The target is tRNA 2-thiouridine synthesizing protein A from Aquisalimonas.

Target sequence: MTSHFDRELDVTGLNCPLPILRTKRELVRMDAGQVLRVMATDPHAVIDFLAFTEKTANRMVDYWDTDGIYYFLVEKAD

Starting nanobody, numbered sequentially along the chain: QVQLVESGGGPVEAGGSLRLSCAASGRTDPGMDMAWFRQAPGKEREFLSVLRWFLDRISIADSVKGRFTMSRDPAKITVYLQMNGLKPEDTAVYYCAARPMGRGPGTYEAEDFDDWGQGTQVTVSS

Modelled complex:
Amino acid sequence: MTSHFDRELDVTGLNCPLPILRTKRELVRMDAGQVLRVMATDPHAVIDFLAFTEKTANRMVDYWDTDGIYYFLVEKAD
Amino acid sequence: QVQLVESGGGPVEAGGSLRLSCAASGRTDPGMDMAWFRQAPGKEREFLSVLRWFLDRISIADSVKGRFTMSRDPAKITVYLQMNGLKPEDTAVYYCAARPMGRGPGTYEAEDFDDWGQGTQVTVSS
Repeated sequence: MTSHFDRELDVTGLNCPLPILRTKRELVRMDAGQVLRVMATDPHAVIDFLAFTEKTANRMVDYWDTDGIYYFLVEKAD
Repeated sequence: QVQLVESGGGPVEAGGSLRLSCAASGRTDPGMDMAWFRQAPGKEREFLSVLRWFLDRISIADSVKGRFTMSRDPAKITVYLQMNGLKPEDTAVYYCAARPMGRGPGTYEAEDFDDWGQGTQVTVSS
């Protein structure tokens, strides 16, 4: 599994809807094809991020959790 | 929790093929991973393949790459293991396993999977 990312966003400690809102804001500033690694602690973030990438053209490259932190690799759409 | 039911095992001659099925029911979620493991007598469970359901991504262990392939039927929440070119050393109990949404692939250790089927025996004769 690749762990490549171009930018990182720390939204640990934040709860719904802030992790998604911050992610959307960061993705606006990125170029198509770049990968954002998001770090969250809200357990609801997993459902939110899967739904977000399913609903938009941004692609979920990978997701996992380690030591209470959820990681999402989101690729910016064209 | 997810209930997993394997089927399709049985005796087969060396060089033959089998297709295993694993149907999932209960509390399934769109982010779960479903995997195949096997356990030969006296050995630990060996990872064979995993499908990350949401990503529609399949990984296959190097030891069986080229002979085994994994696929799914999204309408039934069912995964398959197509086993070709079977050898006597493939004799084992084959297990279907699932892990919940949020877990990363990291490694594919048996300890990472929460739900297991009862297993289906595959016996390859020479």

All structures and binding changes described here are computed by a model rather than measured.

## Mutant 1

Q: What happens when the binder takes R57H, R103N and G104R together?

A: The mutant is predicted to bind far more weakly, and the model cannot place it reliably. Originally, binder Arg57 forms a salt bridge with target Asp62 and a hydrogen bond to the Val61 backbone, while the binder's Arg103 backbone bonds to target Asp65. Losing the salt bridge may matter, but no swap can be singled out.

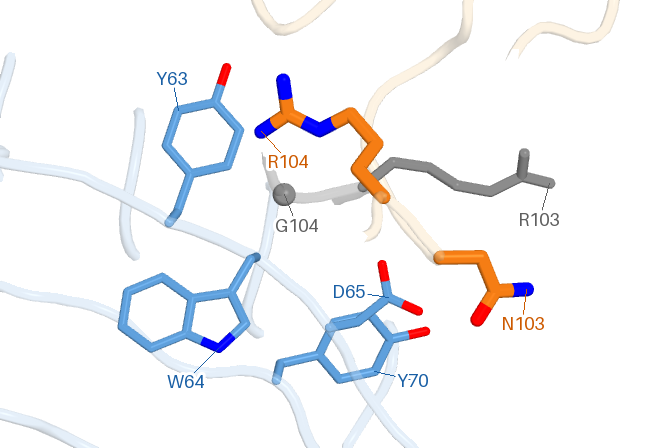
G104R and R103N, laid onto the earlier pose near target Tyr63, Trp64, Asp65 and Tyr70, with old side chains gray, new ones orange and target residues blue. Here and below, any dashes link polar atoms that lie close in one sampled model; some don't hold up in repeat predictions, and the text doesn't count them.

## Mutant 2

Q: How does R52Y, in the binder's CDR2 loop, fare?

A: It comes out far behind in the prediction, with no dependable pose. Binder Arg52 pairs with target Asp62, lies against Tyr63 and hydrogen-bonds to its backbone. Tyrosine lacks the positive charge, and its rigid ring may fit poorly here.

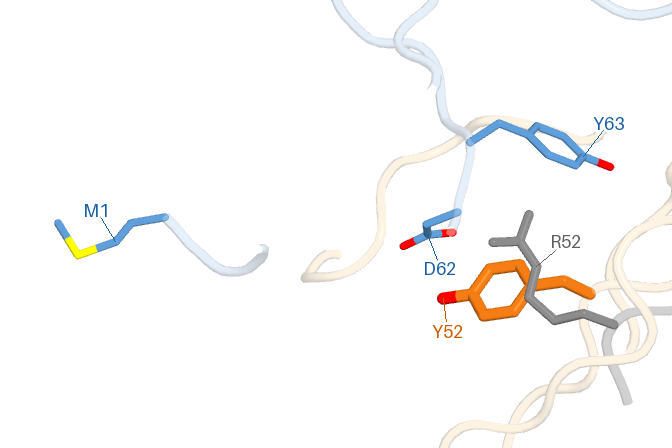
R52Y beside target Met1, Asp62 and Tyr63.

## Mutant 3

Q: What does G102P do in CDR3?

A: It is predicted to improve binding and becomes the incumbent. Binder Pro102 keeps glycine's backbone hydrogen bond with target Asp65 and adds contact with Tyr63 and Trp64. Its ring plausibly suits those aromatics and steadies the loop. Elsewhere, binder Pro30 reaches target Ile47, while binder Phe54 slips off target Glu54 and Met60.

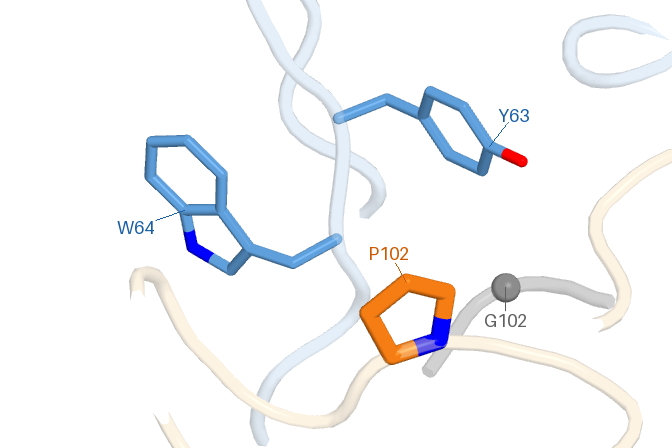
G102P near target Tyr63 and Trp64, with the old binder laid onto the new pose.

## Mutant 4

Q: What is the effect of G31H in CDR1?

A: The mutant is inferior by the score. Binder Gly31 hydrogen-bonds to target Tyr63 through its backbone; histidine also bonds to Tyr63 and rests against it and Val46. However, binder Pro30 loses target Ile47 and binder Met101 loses target Trp64, suggesting that the ring displaces its neighbors.

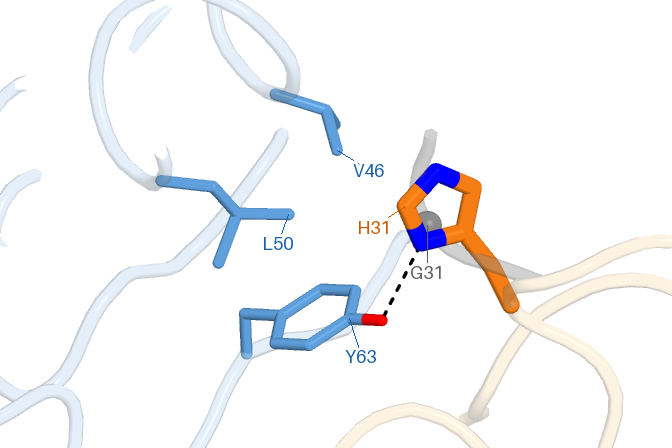
G31H near target Val46, Leu50 and Tyr63.

## Mutant 5

Q: How does the model judge R103F?

A: It judges this mutant less likely to bind. In the incumbent, binder Arg103 makes a salt bridge with target Asp65 and a backbone hydrogen bond to Thr66. Phenylalanine loses both and only grazes these residues, so a hydrophobic ring seems ill suited to this polar spot.

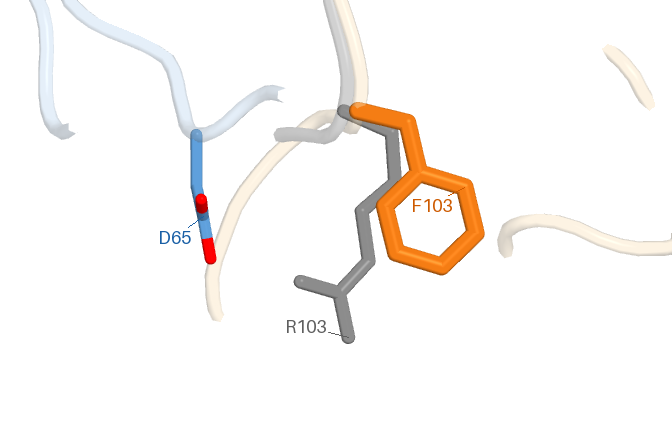
R103F beside target Asp65.

## Mutant 6

Q: What follows from R52P?

A: The mutant is predicted to bind more weakly. Binder Pro52 still touches target Tyr63 but cannot replace arginine's salt bridge with Asp62. As with tyrosine, the missing charge is a likely cause, and new contacts from binder Phe54 and Leu55 do not compensate.

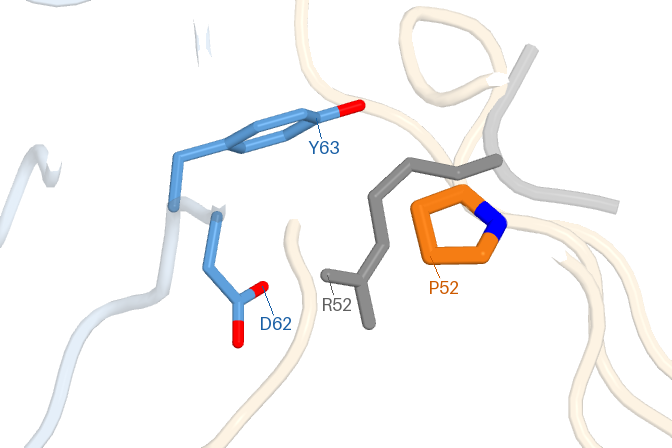
R52P beside target Asp62 and Tyr63.

## Mutant 7

Q: Does M101W change the prediction?

A: It comes out about level, so methionine stays. Both binder side chains touch target Val46, Tyr63, Trp64 and Asp65, and tryptophan exchanges Tyr70 for Leu50 and Phe72. This largely hydrophobic patch appears to accept extra bulk without rewarding it.

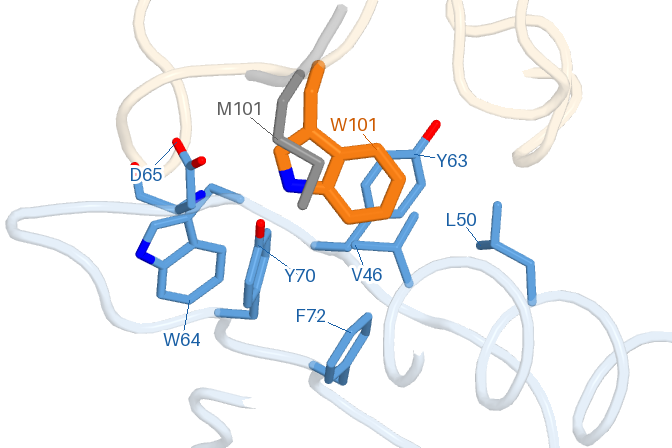
M101W among target Val46, Leu50, Tyr63, Trp64, Asp65, Tyr70 and Phe72.

## Mutant 8

Q: What about G104N?

A: Predicted binding is essentially unchanged, and the swap is not kept. Like glycine, binder Asn104 only brushes target Trp64 and Thr66. Binder Arg103 loses its salt bridge with target Asp65, which suggests that this pairing is dispensable.

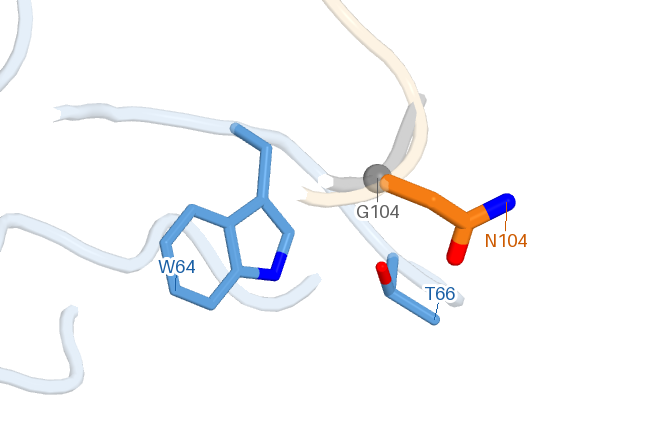
G104N near target Trp64 and Thr66.

## Mutant 9

Q: How does L55K compare with the incumbent?

A: It is predicted to impair binding. Binder Leu55 nestles against target Leu50, Met60 and Tyr63, whereas lysine retains only Leu50. A flexible, charged side chain is probably a poor match for this nonpolar surface.

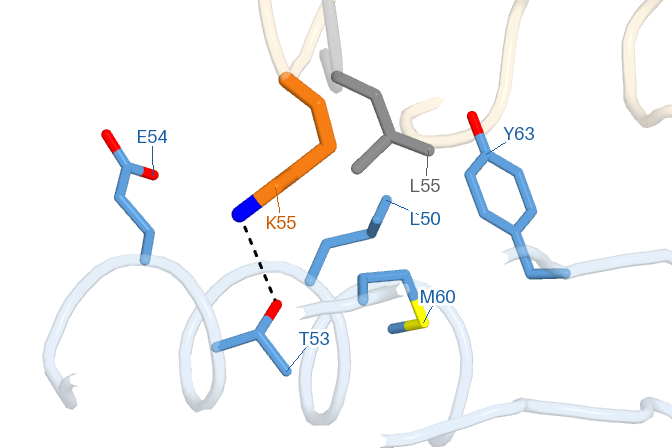
L55K near target Leu50, Thr53, Glu54, Met60 and Tyr63.

## Mutant 10

Q: Where does G31V land?

A: It falls behind in the prediction. Binder Val31 touches target Leu50 but gives up the backbone hydrogen bond to Tyr63, and binder Pro30 again loses target Ile47. A branched side chain may be too bulky to let the backbone sit close.

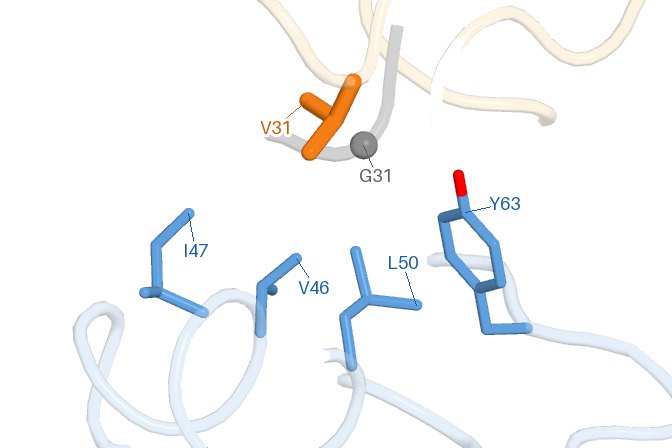
G31V near target Val46, Ile47, Leu50 and Tyr63.

## Mutant 11

Q: What comes of combining P30T, R52Y and L55F?

A: The mutant is far less likely to bind, by the model, which finds no trustworthy pose. The swaps replace binder residues that meet target Ile47, Asp62 and the Leu50, Met60 and Tyr63 patch, respectively. R52Y alone had a similar result, so the other swaps cannot be judged.

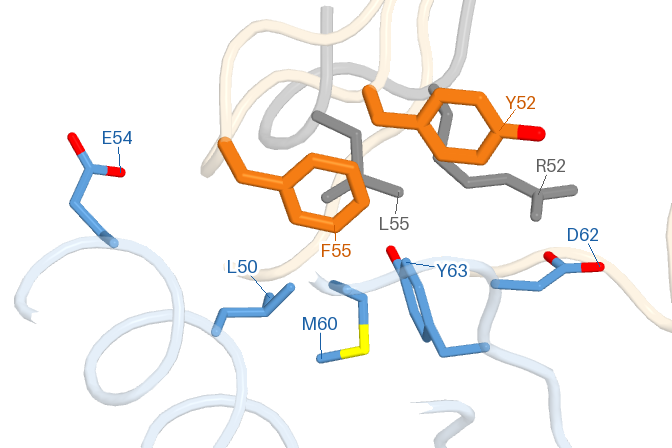
L55F and R52Y near target Leu50, Glu54, Met60, Asp62 and Tyr63.

## Mutant 12

Q: What does F54L do?

A: It is inferior by the score. Binder Phe54 only skims target Leu50 in this incumbent, and leucine makes fuller contact, so the local change does not explain the result. Losses elsewhere may contribute: binder Pro30 leaves target Ile47, and binder Arg103 loses its salt bridge.

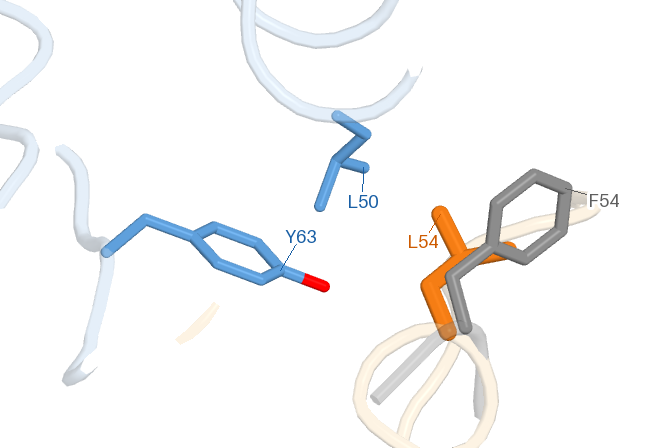
F54L beside target Leu50 and Tyr63.

## Mutant 13

Q: How does G31S fare?

A: It is predicted to bind far more tightly and becomes the incumbent. Binder Ser31 keeps the backbone hydrogen bond to target Tyr63 and also nestles against that residue. Binder Pro30 gains target Leu50, binder Phe54 regains target Glu54, and binder Arg52 recovers its bond to the target's Tyr63 backbone. Serine seems small enough to add contact without the disruption seen with histidine or valine.

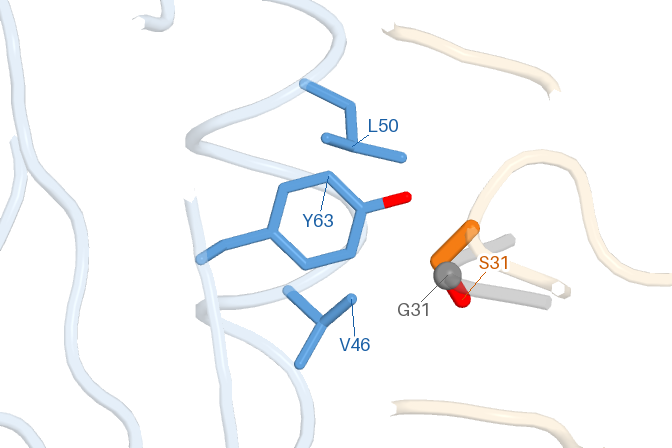
G31S near target Val46, Leu50 and Tyr63.

## Mutant 14

Q: What happens when F54Y adds a hydroxyl?

A: The mutant comes out far behind in the prediction. Binder Phe54 now lies against target Leu50, Glu54, Met60 and Tyr63. Tyrosine hydrogen-bonds to target Thr53 and the backbones of Leu50 and Glu54, but leaves Met60, and binder Arg52 loses its bond to target Tyr63. The new bonds may not repay the cost of burying a hydroxyl and disturbing the fit.

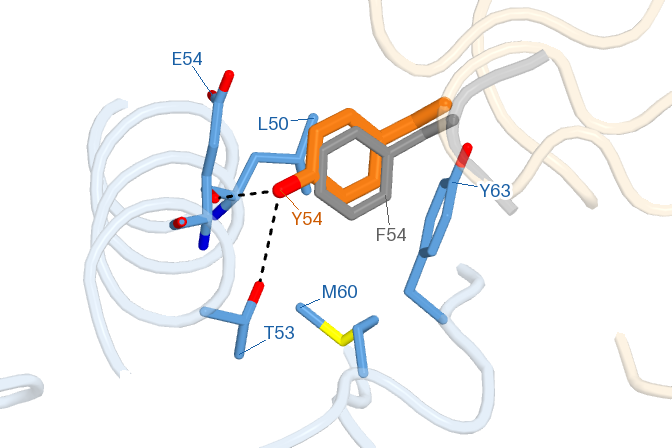
F54Y among target Leu50, Thr53, Glu54, Met60 and Tyr63.

## Mutant 15

Q: What is the effect of S31F?

A: The model predicts weaker binding. Binder Phe31 keeps the backbone hydrogen bond to target Tyr63, but its side chain rests on Val46 and Leu50 instead. Binder Pro30 loses target Leu50 and binder Pro102 loses target Tyr63, again suggesting crowding.

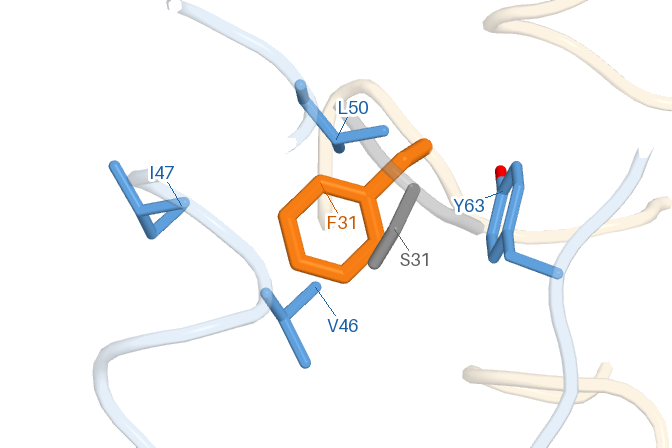
S31F near target Val46, Ile47, Leu50 and Tyr63.

## Mutant 16

Q: How do F54L, L55F and G104E fare together?

A: They are far inferior by the score, and the pose is uncertain. Binder Phe54 and Leu55 both cover target Met60 and Tyr63 in the incumbent, while binder Gly104 sits loosely near target Asp65. Reshaping the hydrophobic pair or placing an acid near another could each hurt, but the causes cannot be separated.

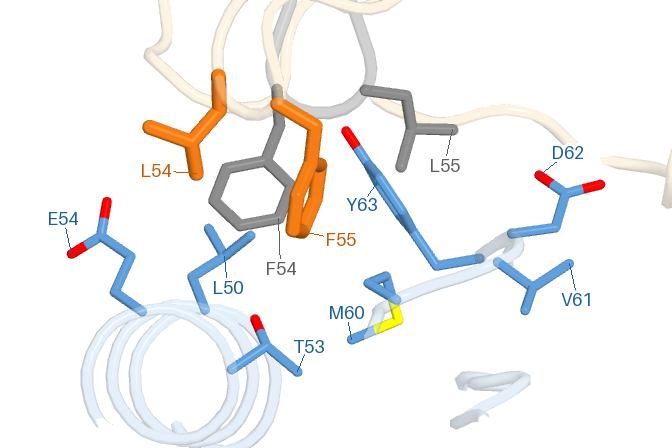
F54L and L55F near target Leu50, Thr53, Glu54, Met60, Val61, Asp62 and Tyr63.

## Mutant 17

Q: What does shortening the side chain with L55V do?

A: It is predicted to impair binding greatly. Binder Val55 touches target Met60 and Tyr63 just as leucine does, but binder Arg52 loses its bond to target Tyr63 and binder Met101 loses target Tyr70. Valine's shape may shift the binder, though the contacts hardly explain so large a drop.

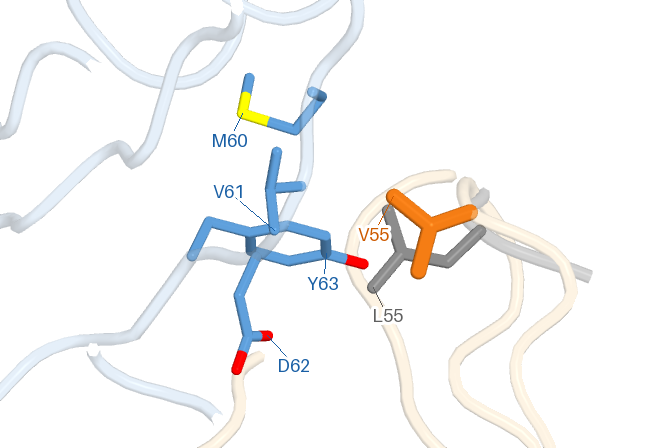
L55V near target Met60, Val61, Asp62 and Tyr63.

## Mutant 18

Q: What results from D29T, M101I and R103K together?

A: The mutant is superior by the score and becomes the incumbent. Binder position 29 has no lasting target contact before or after. Binder Ile101 keeps target Tyr63, Trp64, Asp65 and Tyr70 but drops Val46, and binder Lys103 preserves the backbone hydrogen bond to target Thr66. These contacts do not explain the gain, and no single swap can take the credit.

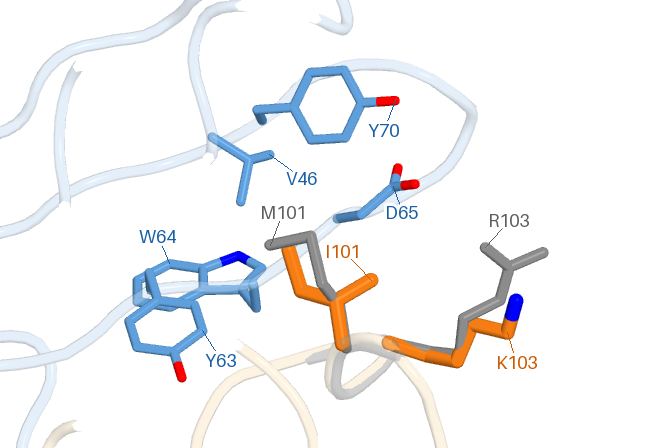
M101I and R103K near target Val46, Tyr63, Trp64, Asp65 and Tyr70.

## Mutant 19

Q: How does L55I compare?

A: It is less likely to bind, by the model, so leucine stays. Binder Ile55 meets the same target residues, Met60 and Tyr63, leaving the contacts uninformative. Like valine, isoleucine branches close to the backbone, which may fit less well.

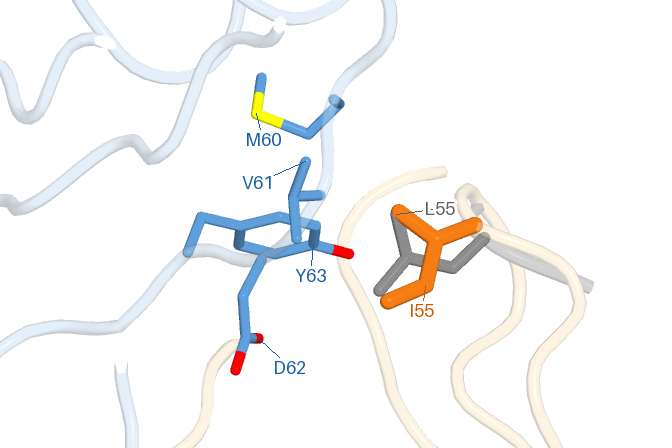
L55I near target Met60, Val61, Asp62 and Tyr63.

## The resulting design

Mutant 18 is the best overall, carrying D29T, G31S, M101I, G102P and R103K. It comes out far ahead of the start in the prediction, with a confidently modelled interface.

Final sequence: QVQLVESGGGPVEAGGSLRLSCAASGRTTPSMDMAWFRQAPGKEREFLSVLRWFLDRISIADSVKGRFTMSRDPAKITVYLQMNGLKPEDTAVYYCAARPIPKGPGTYEAEDFDDWGQGTQVTVSS

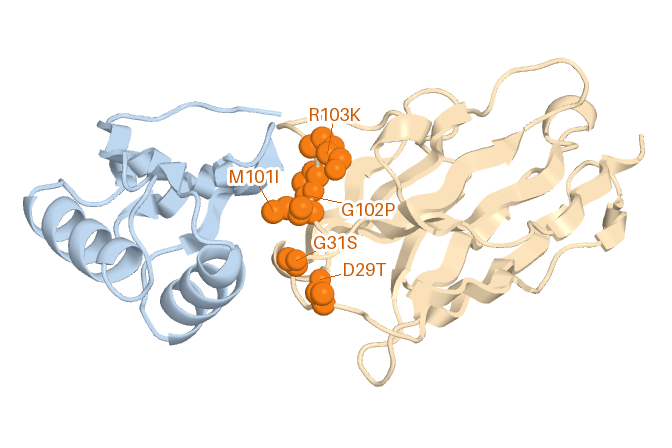
The final complex, with the target pale blue, the binder pale orange and side chains that differ from the start as orange spheres.

## What this target wants

The predictions favor a binder that surrounds target Tyr63 with all three loops. In CDR1, they favor a small serine at 31 bonding to Tyr63 through its backbone, beside Pro30 on the target's helical Ile47 and Leu50. In CDR2, they favor Arg52 paired with target Asp62, and hydrophobic Phe54 and Leu55 over target Met60 and Tyr63. Binder Arg57 bonds to the target's Val61 backbone but ends up near the like-charged Arg59, and was never varied alone.

In CDR3, they favor a hydrophobic side chain at 101, proline at 102 against target Tyr63 and Trp64, and backbone hydrogen bonds to target Asp65 and Thr66, with lysine or arginine at 103.

The model disfavors bulk at binder position 31, loss of arginine at 52, tyrosine or leucine at 54, charge or branching near the backbone at 55, and phenylalanine at 103. Added contacts often fail to improve the prediction when neighboring ones are lost.